Nanobody replacements against a DUF4258 domain-containing protein

The target was a DUF4258 domain-containing protein from Betaproteobacteria.

Target sequence: MGMPNQPLPFKLNDVNLLRLIREAAADTARVFITKHAKQRMRERKITPTQVHDCLRRGNVSEPAHATAKGDWQCSITWRNAGDEITVVTVLMRDENGDWVVVVTVF

Starting nanobody, with residues numbered sequentially along the chain: QVQLQESGGGLVQPGGSLRLSCAASGSIADLDFAGWYRQPPGKQREWVATILDTGNIFYADSVKGRFAISRDNAKNTVYLQMNDLKPEDTAVYYCNAYKGREYSWGQGTQVTVSS

Here is the predicted structure of the unmutated complex.
Amino acid sequence: MGMPNQPLPFKLNDVNLLRLIREAAADTARVFITKHAKQRMRERKITPTQVHDCLRRGNVSEPAHATAKGDWQCSITWRNAGDEITVVTVLMRDENGDWVVVVTVF
Amino acid sequence: QVQLQESGGGLVQPGGSLRLSCAASGSIADLDFAGWYRQPPGKQREWVATILDTGNIFYADSVKGRFAISRDNAKNTVYLQMNDLKPEDTAVYYCNAYKGREYSWGQGTQVTVSS
């Protein structure tokens, strides 16, 4: 059980945040990609499969931080076969569990 | 940075309704997501609702079924319709928006539910 509707601006370190992101990303229905992130994916020729792989297997490359808004943001980088992608995520929580919003990619 | 201004707060009796508005200085069509938070007296700010640029909407359990978030890109405004209001909904309500890896916040609008 993670945290319920989490209003707090911070409470998670990188390790715990990454674990929660990986758990949520195991279910593709819990991963939402914004229109901006989709446009960035087209520009950089990054596939949805690469984004999901990054969420599941990548490591934090910009530290987790909470803002006064109650969301948790970090960047996750995954390098595979000479390719490197970075996915910027916001983790959100409702009563049904955690979900991940991908807000941009590099 | 997007500037946000909330309006529509006020005093209302239990069971009543209010509609909050959040006017943005920039186009809301360009935001990754927008949402509402509230801070009850003496408590931490808590999440209320989020609407993504894709149209997906999420609610805190305590407001689900009573509150509705929406957006009107033509009016550059995000709304929170609050129905069946309860004393525990008393709080300062803040809208926020996320773009360019940054949050922007409004100043807040007071909602007081009291008999």

All structures and binding outcomes described here were computed, not measured.

Trial 1 made Thr54Leu in the binder's CDR2, and predicted binding was weaker. Threonine had rested against target Thr34, whereas leucine lay against Lys35. Binder Asp53 also lost its backbone hydrogen bond to target Lys35, and binder Tyr103 lost contact with target Lys69. The longer side chain may have disturbed the seating of CDR2. The starting sequence remained the working design.

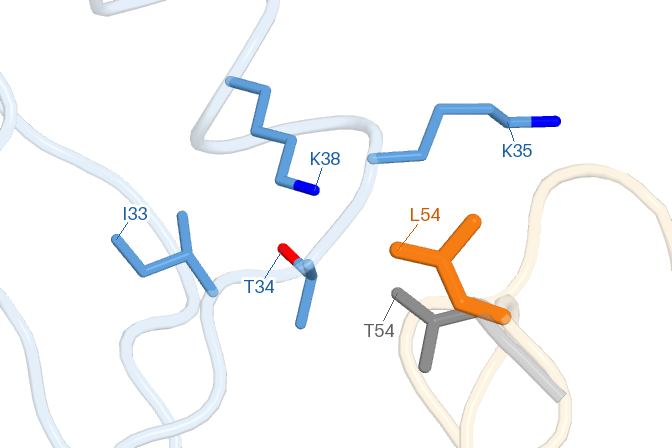
Thr54Leu beside target Thr34 and Lys35, with the old side chain gray, the new one orange and target residues blue. Only one of the repeated predictions is pictured each time, with dashes for its possible hydrogen bonds; the text counts only contacts that most of the models share.

Trial 2 tried Tyr98Leu in CDR3, which gave much weaker predicted binding. The tyrosine had hydrogen-bonded to target Gln73 and lain against Gln73, Val90 and Val103, all on strands. The variant could not be placed reliably on the target. Leucine is hydrophobic but has neither a flat ring nor a hydroxyl, and the site probably favored both. Tyr98 was kept.

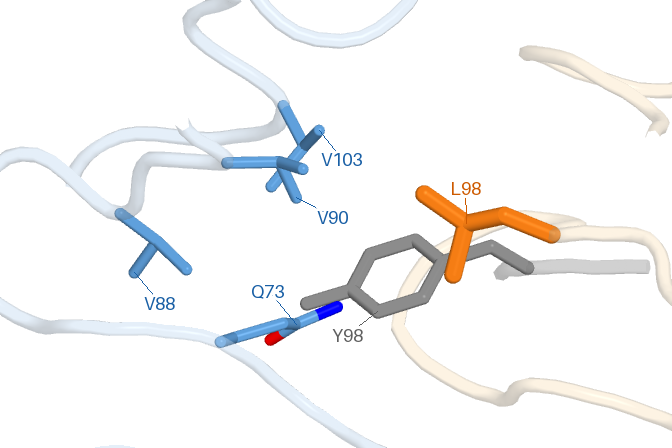
Tyr98Leu with target Gln73, Val88, Val90 and Val103.

In trial 3, Arg101Gly in CDR3 weakened predicted binding sharply. Arginine had formed a salt bridge with target Glu62 and a hydrogen bond to Ser75, while touching Val88 and Thr104. Glycine has no side chain to supply any of this and can make a loop more flexible, which may be why no dependable pose emerged. The replacement was dropped.

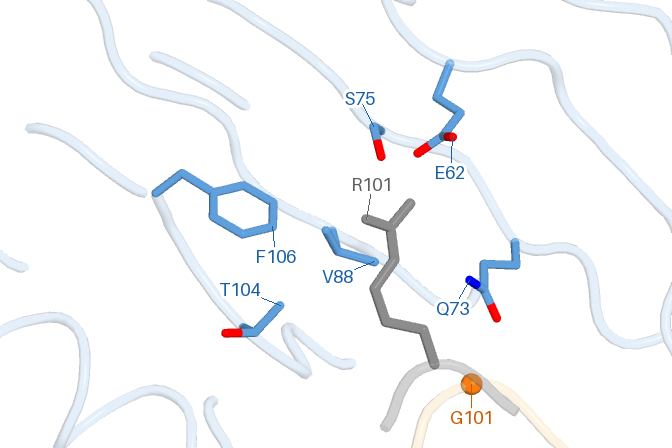
Arg101Gly with target Glu62, Ser75, Val88 and Thr104.

Trial 4 made Arg101His at the same position. Predicted binding was again far weaker, and the placement of the binder was uncertain. Histidine can form hydrogen bonds, but it is shorter than arginine and mostly uncharged at neutral pH. Together with the glycine result, this suggested that pairing with target Glu62 called for reach and positive charge. Arg101 stayed.

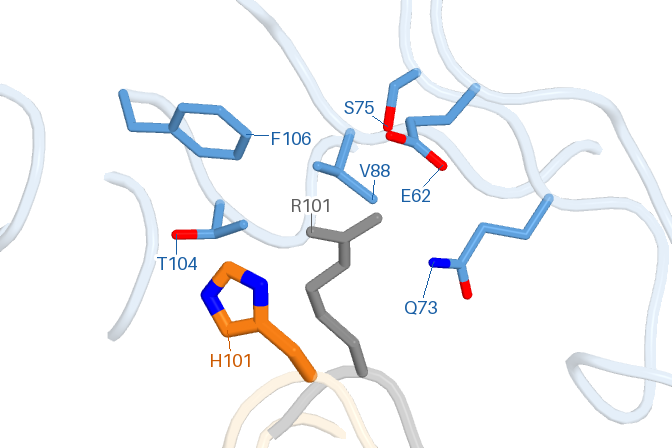
Arg101His with target Glu62, Ser75, Val88 and Thr104.

With Phe33Leu in CDR1, trial 5 produced much weaker predicted binding. The phenylalanine ring had covered Val90 and Met92 on the target's strands, and the leucine variant had no trustworthy pose. Hydrophobicity alone seemed insufficient, perhaps because a smaller, branched side chain could not cover the same surface. Phe33 was retained.

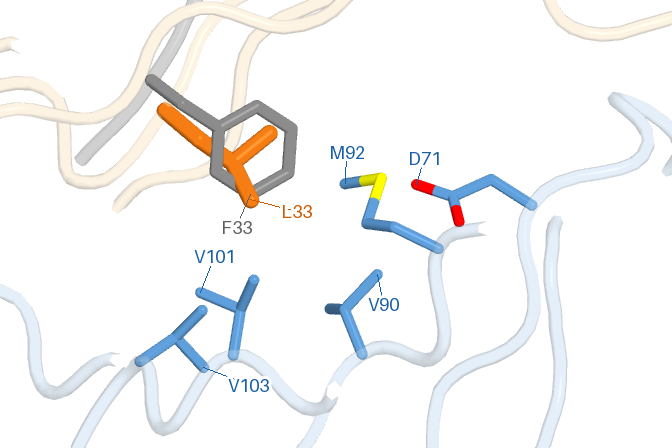
Phe33Leu with target Val90, Met92, Val101 and Val103.

Trial 6 made Asp32Asn in CDR1, and predicted binding was stronger. Aspartate had only grazed target Thr34, His36 and Val103. Asparagine hydrogen-bonded to Thr34 and to the backbone of Val103, and also rested against that valine, while binder Phe33 gained contact with target Val101. The amide is about the size of the carboxylate, but it is neutral and can donate hydrogen bonds, which plausibly suited the edge of a hydrophobic surface. This variant became the working design.

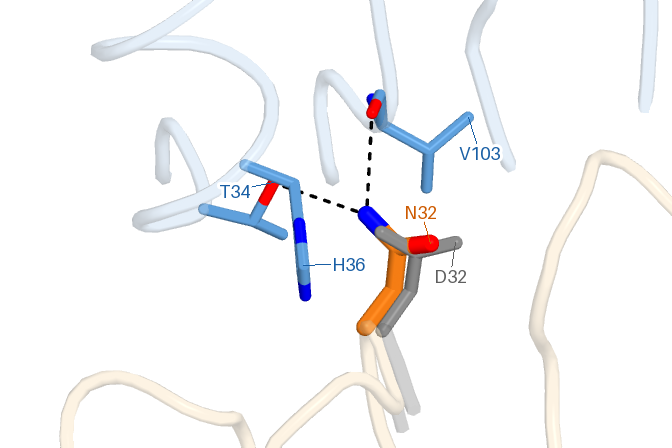
Asp32Asn with target Thr34, His36 and Val103.

Trial 7 added Phe58Met in CDR2, which strengthened predicted binding. Phenylalanine had touched target Phe32 and Trp99; methionine kept those contacts and reached Val101 as well. The pose shifted, bringing binder Trp47 against target Met92 and Trp99, and binder Tyr37 into fuller contact with target Asp71. Binder Asn32 lost its hydrogen bonds to target Thr34 and Val103, along with its packing against that valine. A flexible hydrophobic chain may have let the framework settle closer, outweighing those losses. The working design now carried Asp32Asn+Phe58Met.

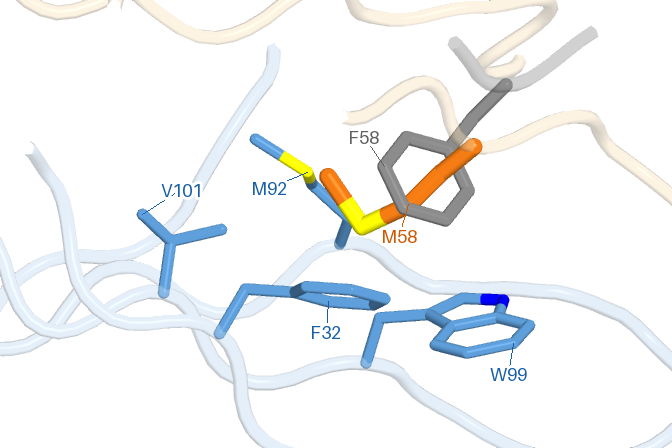
Phe58Met with target Phe32, Met92, Trp99 and Val101.

Trial 8 tested Tyr98Trp in CDR3, and predicted binding came out weaker. Tryptophan kept tyrosine's packing against target Gln73, Val90 and Val103 and added Val88, but the hydrogen bond to Gln73 disappeared. Binder Asn32 and Arg45 gained hydrogen bonds to the target backbone at Val103 and Lys69, respectively. Against that, binder Met58 lost target Val101, and binder Arg101 lost its bond to Ser75. An aromatic ring seemed to preserve the pose where leucine had not, but the extra bulk may have displaced other contacts. Tyr98 stayed.

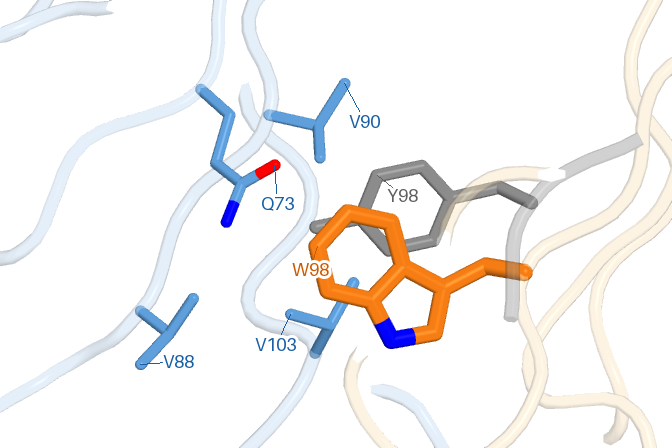
Tyr98Trp with target Gln73, Val88, Val90 and Val103.

In trial 9, Leu52Ile in CDR2 left predicted binding about the same. Leucine had touched target Phe32 and Val101, while isoleucine touched only Phe32. A hydrophobic side chain of equal size apparently served despite its different branching. The working design kept leucine.

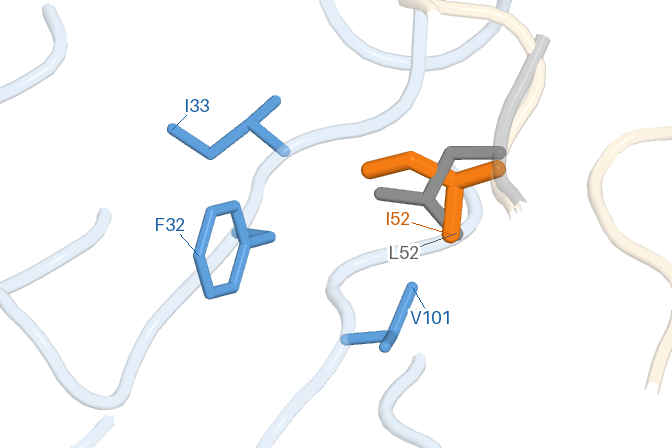
Leu52Ile with target Phe32, Ile33 and Val101.

Trial 10 made Tyr98Lys in CDR3. Predicted binding was far weaker, and no reliable complex was obtained. Lysine could in principle hydrogen-bond to target Gln73, but it would put a charge beside Val90 and Val103 and offer them no ring. The variants at this position together suggested that an aromatic ring mattered most, with tyrosine's size and hydroxyl refining the fit. Lysine was not adopted.

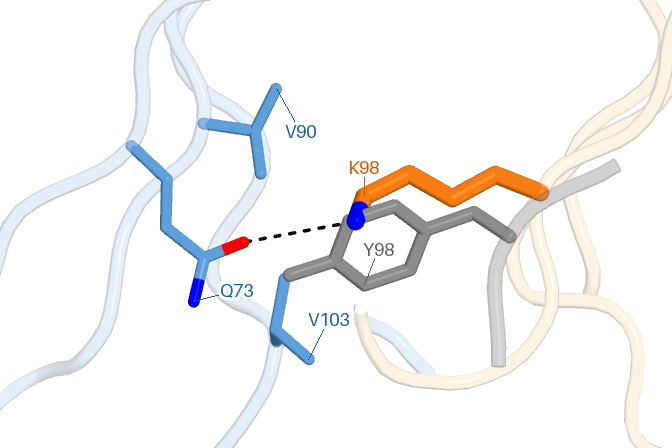
Tyr98Lys with target Gln73, Val90 and Val103.

Phe33Trp in CDR1, tested in trial 11, made predicted binding much weaker. In the working design, phenylalanine lay against target Val90, Met92, Val101 and Val103. The tryptophan variant had no convincing pose, possibly because its larger ring system did not fit there. As the smaller leucine had also fared poorly, the site appeared selective for size and shape. Phe33 remained.

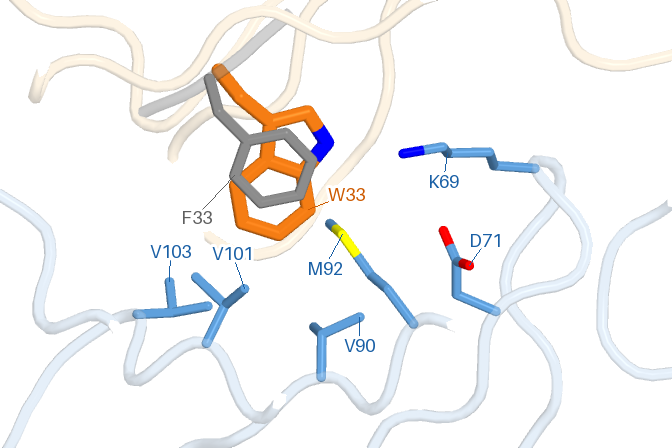
Phe33Trp with target Val90, Met92, Val101 and Val103.

Trial 12 made Asn96Gly in CDR3, with essentially unchanged predicted binding. Asparagine had only brushed Asp71 in a target loop, and glycine made no lasting contact. This side chain evidently contributed little to the modelled interface. The working design kept asparagine.

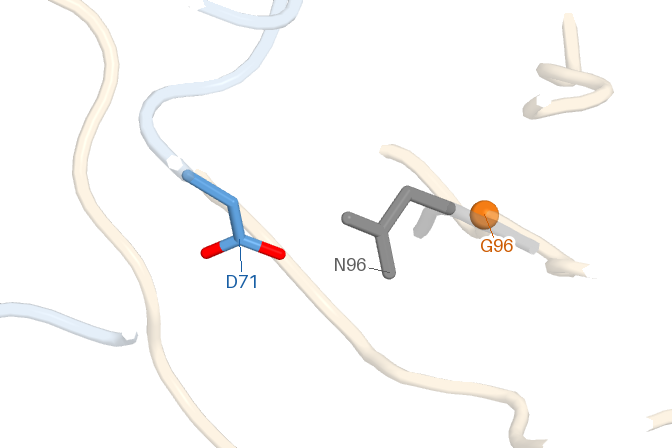
Asn96Gly near target Asp71.

For Tyr59Phe at the end of CDR2, in trial 13, predicted binding was about the same. Both rings made only glancing contact with target Trp99, so the hydroxyl appeared to have no role at the interface. The replacement was not carried forward.

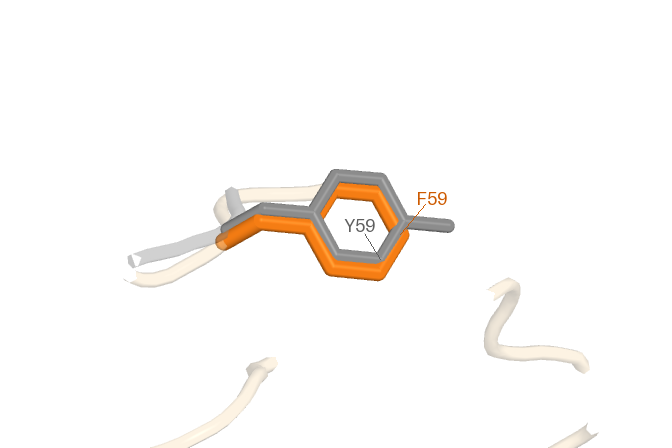
Tyr59Phe, with no target residue near enough to be drawn.

Trial 14 introduced Asn56Asp in CDR2, and predicted binding hardly changed. Asparagine and aspartate both rested against target Phe32. The contact probably depended on their similar shape, with the added charge bringing no clear benefit or cost. Asn56 was kept.

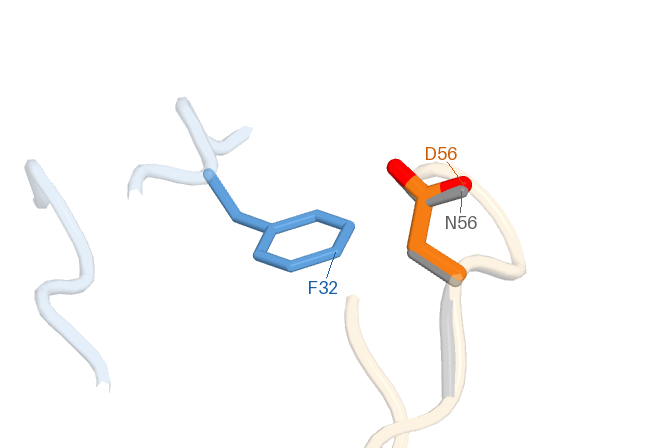
Asn56Asp beside target Phe32.

In trial 15, Phe33Pro in CDR1 led to far weaker predicted binding. The variant could not be positioned with confidence. Proline's small ring was unlikely to span the patch of target Val90, Met92, Val101 and Val103 as phenylalanine had, and its constrained backbone may also have distorted the loop. It was discarded.

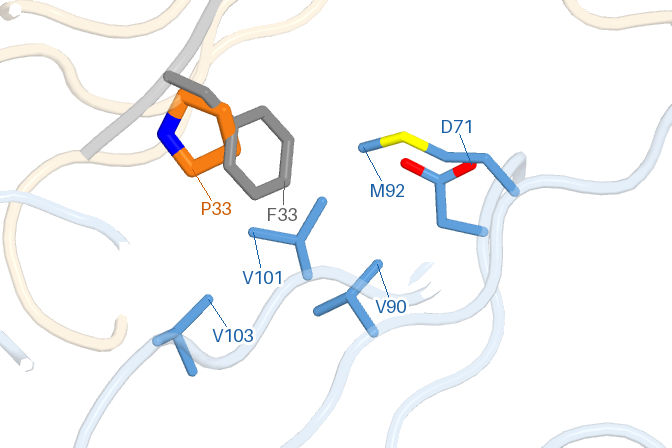
Phe33Pro laid onto the earlier design's pose, with target Val90, Met92, Val101 and Val103.

Trial 16 made Phe33His, and predicted binding was much weaker here too, with no well-defined pose. Histidine keeps a flat aromatic ring, but a smaller and more polar one, presumably a poor partner for the target's valines and Met92. Taken with leucine, tryptophan and proline, it pointed to a need for a nonpolar ring of phenylalanine's size. The working design was unchanged.

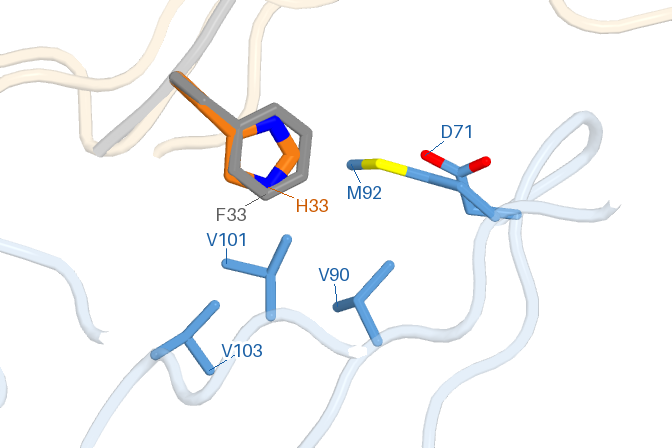
Phe33His laid onto the earlier design's pose, with target Val90, Met92, Val101 and Val103.

Trial 17 tried Leu52Arg in CDR2, which greatly weakened predicted binding. Leucine had sat against target Phe32 and Val101, and the arginine variant gave no credible pose. Since isoleucine had been tolerated, the likely problem was a long, charged side chain in a hydrophobic site, with target Lys35 possibly adding repulsion. Leu52 stayed.

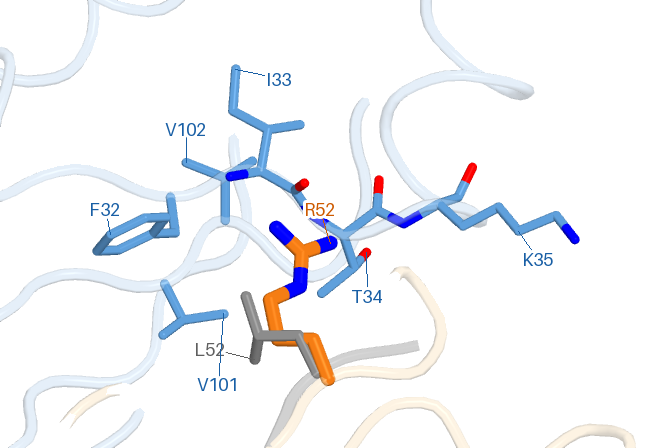
Leu52Arg laid onto the earlier design's pose, with target Phe32, Thr34, Lys35 and Val101.

The best design overall was the working design carrying Asp32Asn+Phe58Met. Its predicted binding was much stronger than that of the starting nanobody, and its interface was modelled with confidence.

Final sequence: QVQLQESGGGLVQPGGSLRLSCAASGSIADLNFAGWYRQPPGKQREWVATILDTGNIMYADSVKGRFAISRDNAKNTVYLQMNDLKPEDTAVYYCNAYKGREYSWGQGTQVTVSS

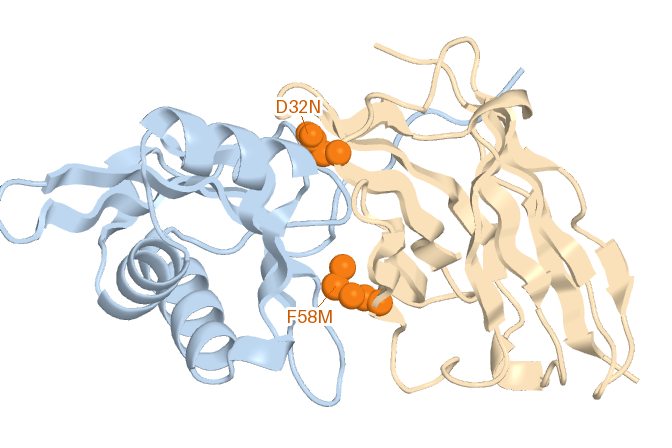
The final complex, with the target pale blue, the binder pale orange and the side chains that differ from the start shown as orange spheres.

The predictions favored a binder that covered the hydrophobic face of the target's strands with closely fitted side chains. At binder position 33, that meant phenylalanine against target Val90, Met92, Val101 and Val103. At 98 it meant tyrosine, with its ring on the target's valines and a hydrogen bond to Gln73. Target Phe32 suited leucine or isoleucine at binder position 52, and flexible methionine did better than phenylalanine at 58, against target Phe32, Trp99 and Val101.

Among polar positions, the predictions favored arginine at 101, paired with target Glu62 and Ser75. They also favored neutral asparagine over aspartate at 32, although its hydrogen bonds did not survive the shift in pose. Binder Asp53 bonded to the target backbone at Lys35 and His36, binder Tyr37 and Tyr103 bonded to target Asp71, and binder Trp47 lay against target Met92 and Trp99, but these residues were never varied.

The predictions argued against changing ring size or polarity at binder position 33, losing the ring or the hydroxyl at 98, placing a positive charge at 52 or 98, using a short, uncharged residue at 101, and enlarging threonine to leucine at 54. Binder positions 56, 59 and 96 tolerated the replacement tried at each, with no predicted gain.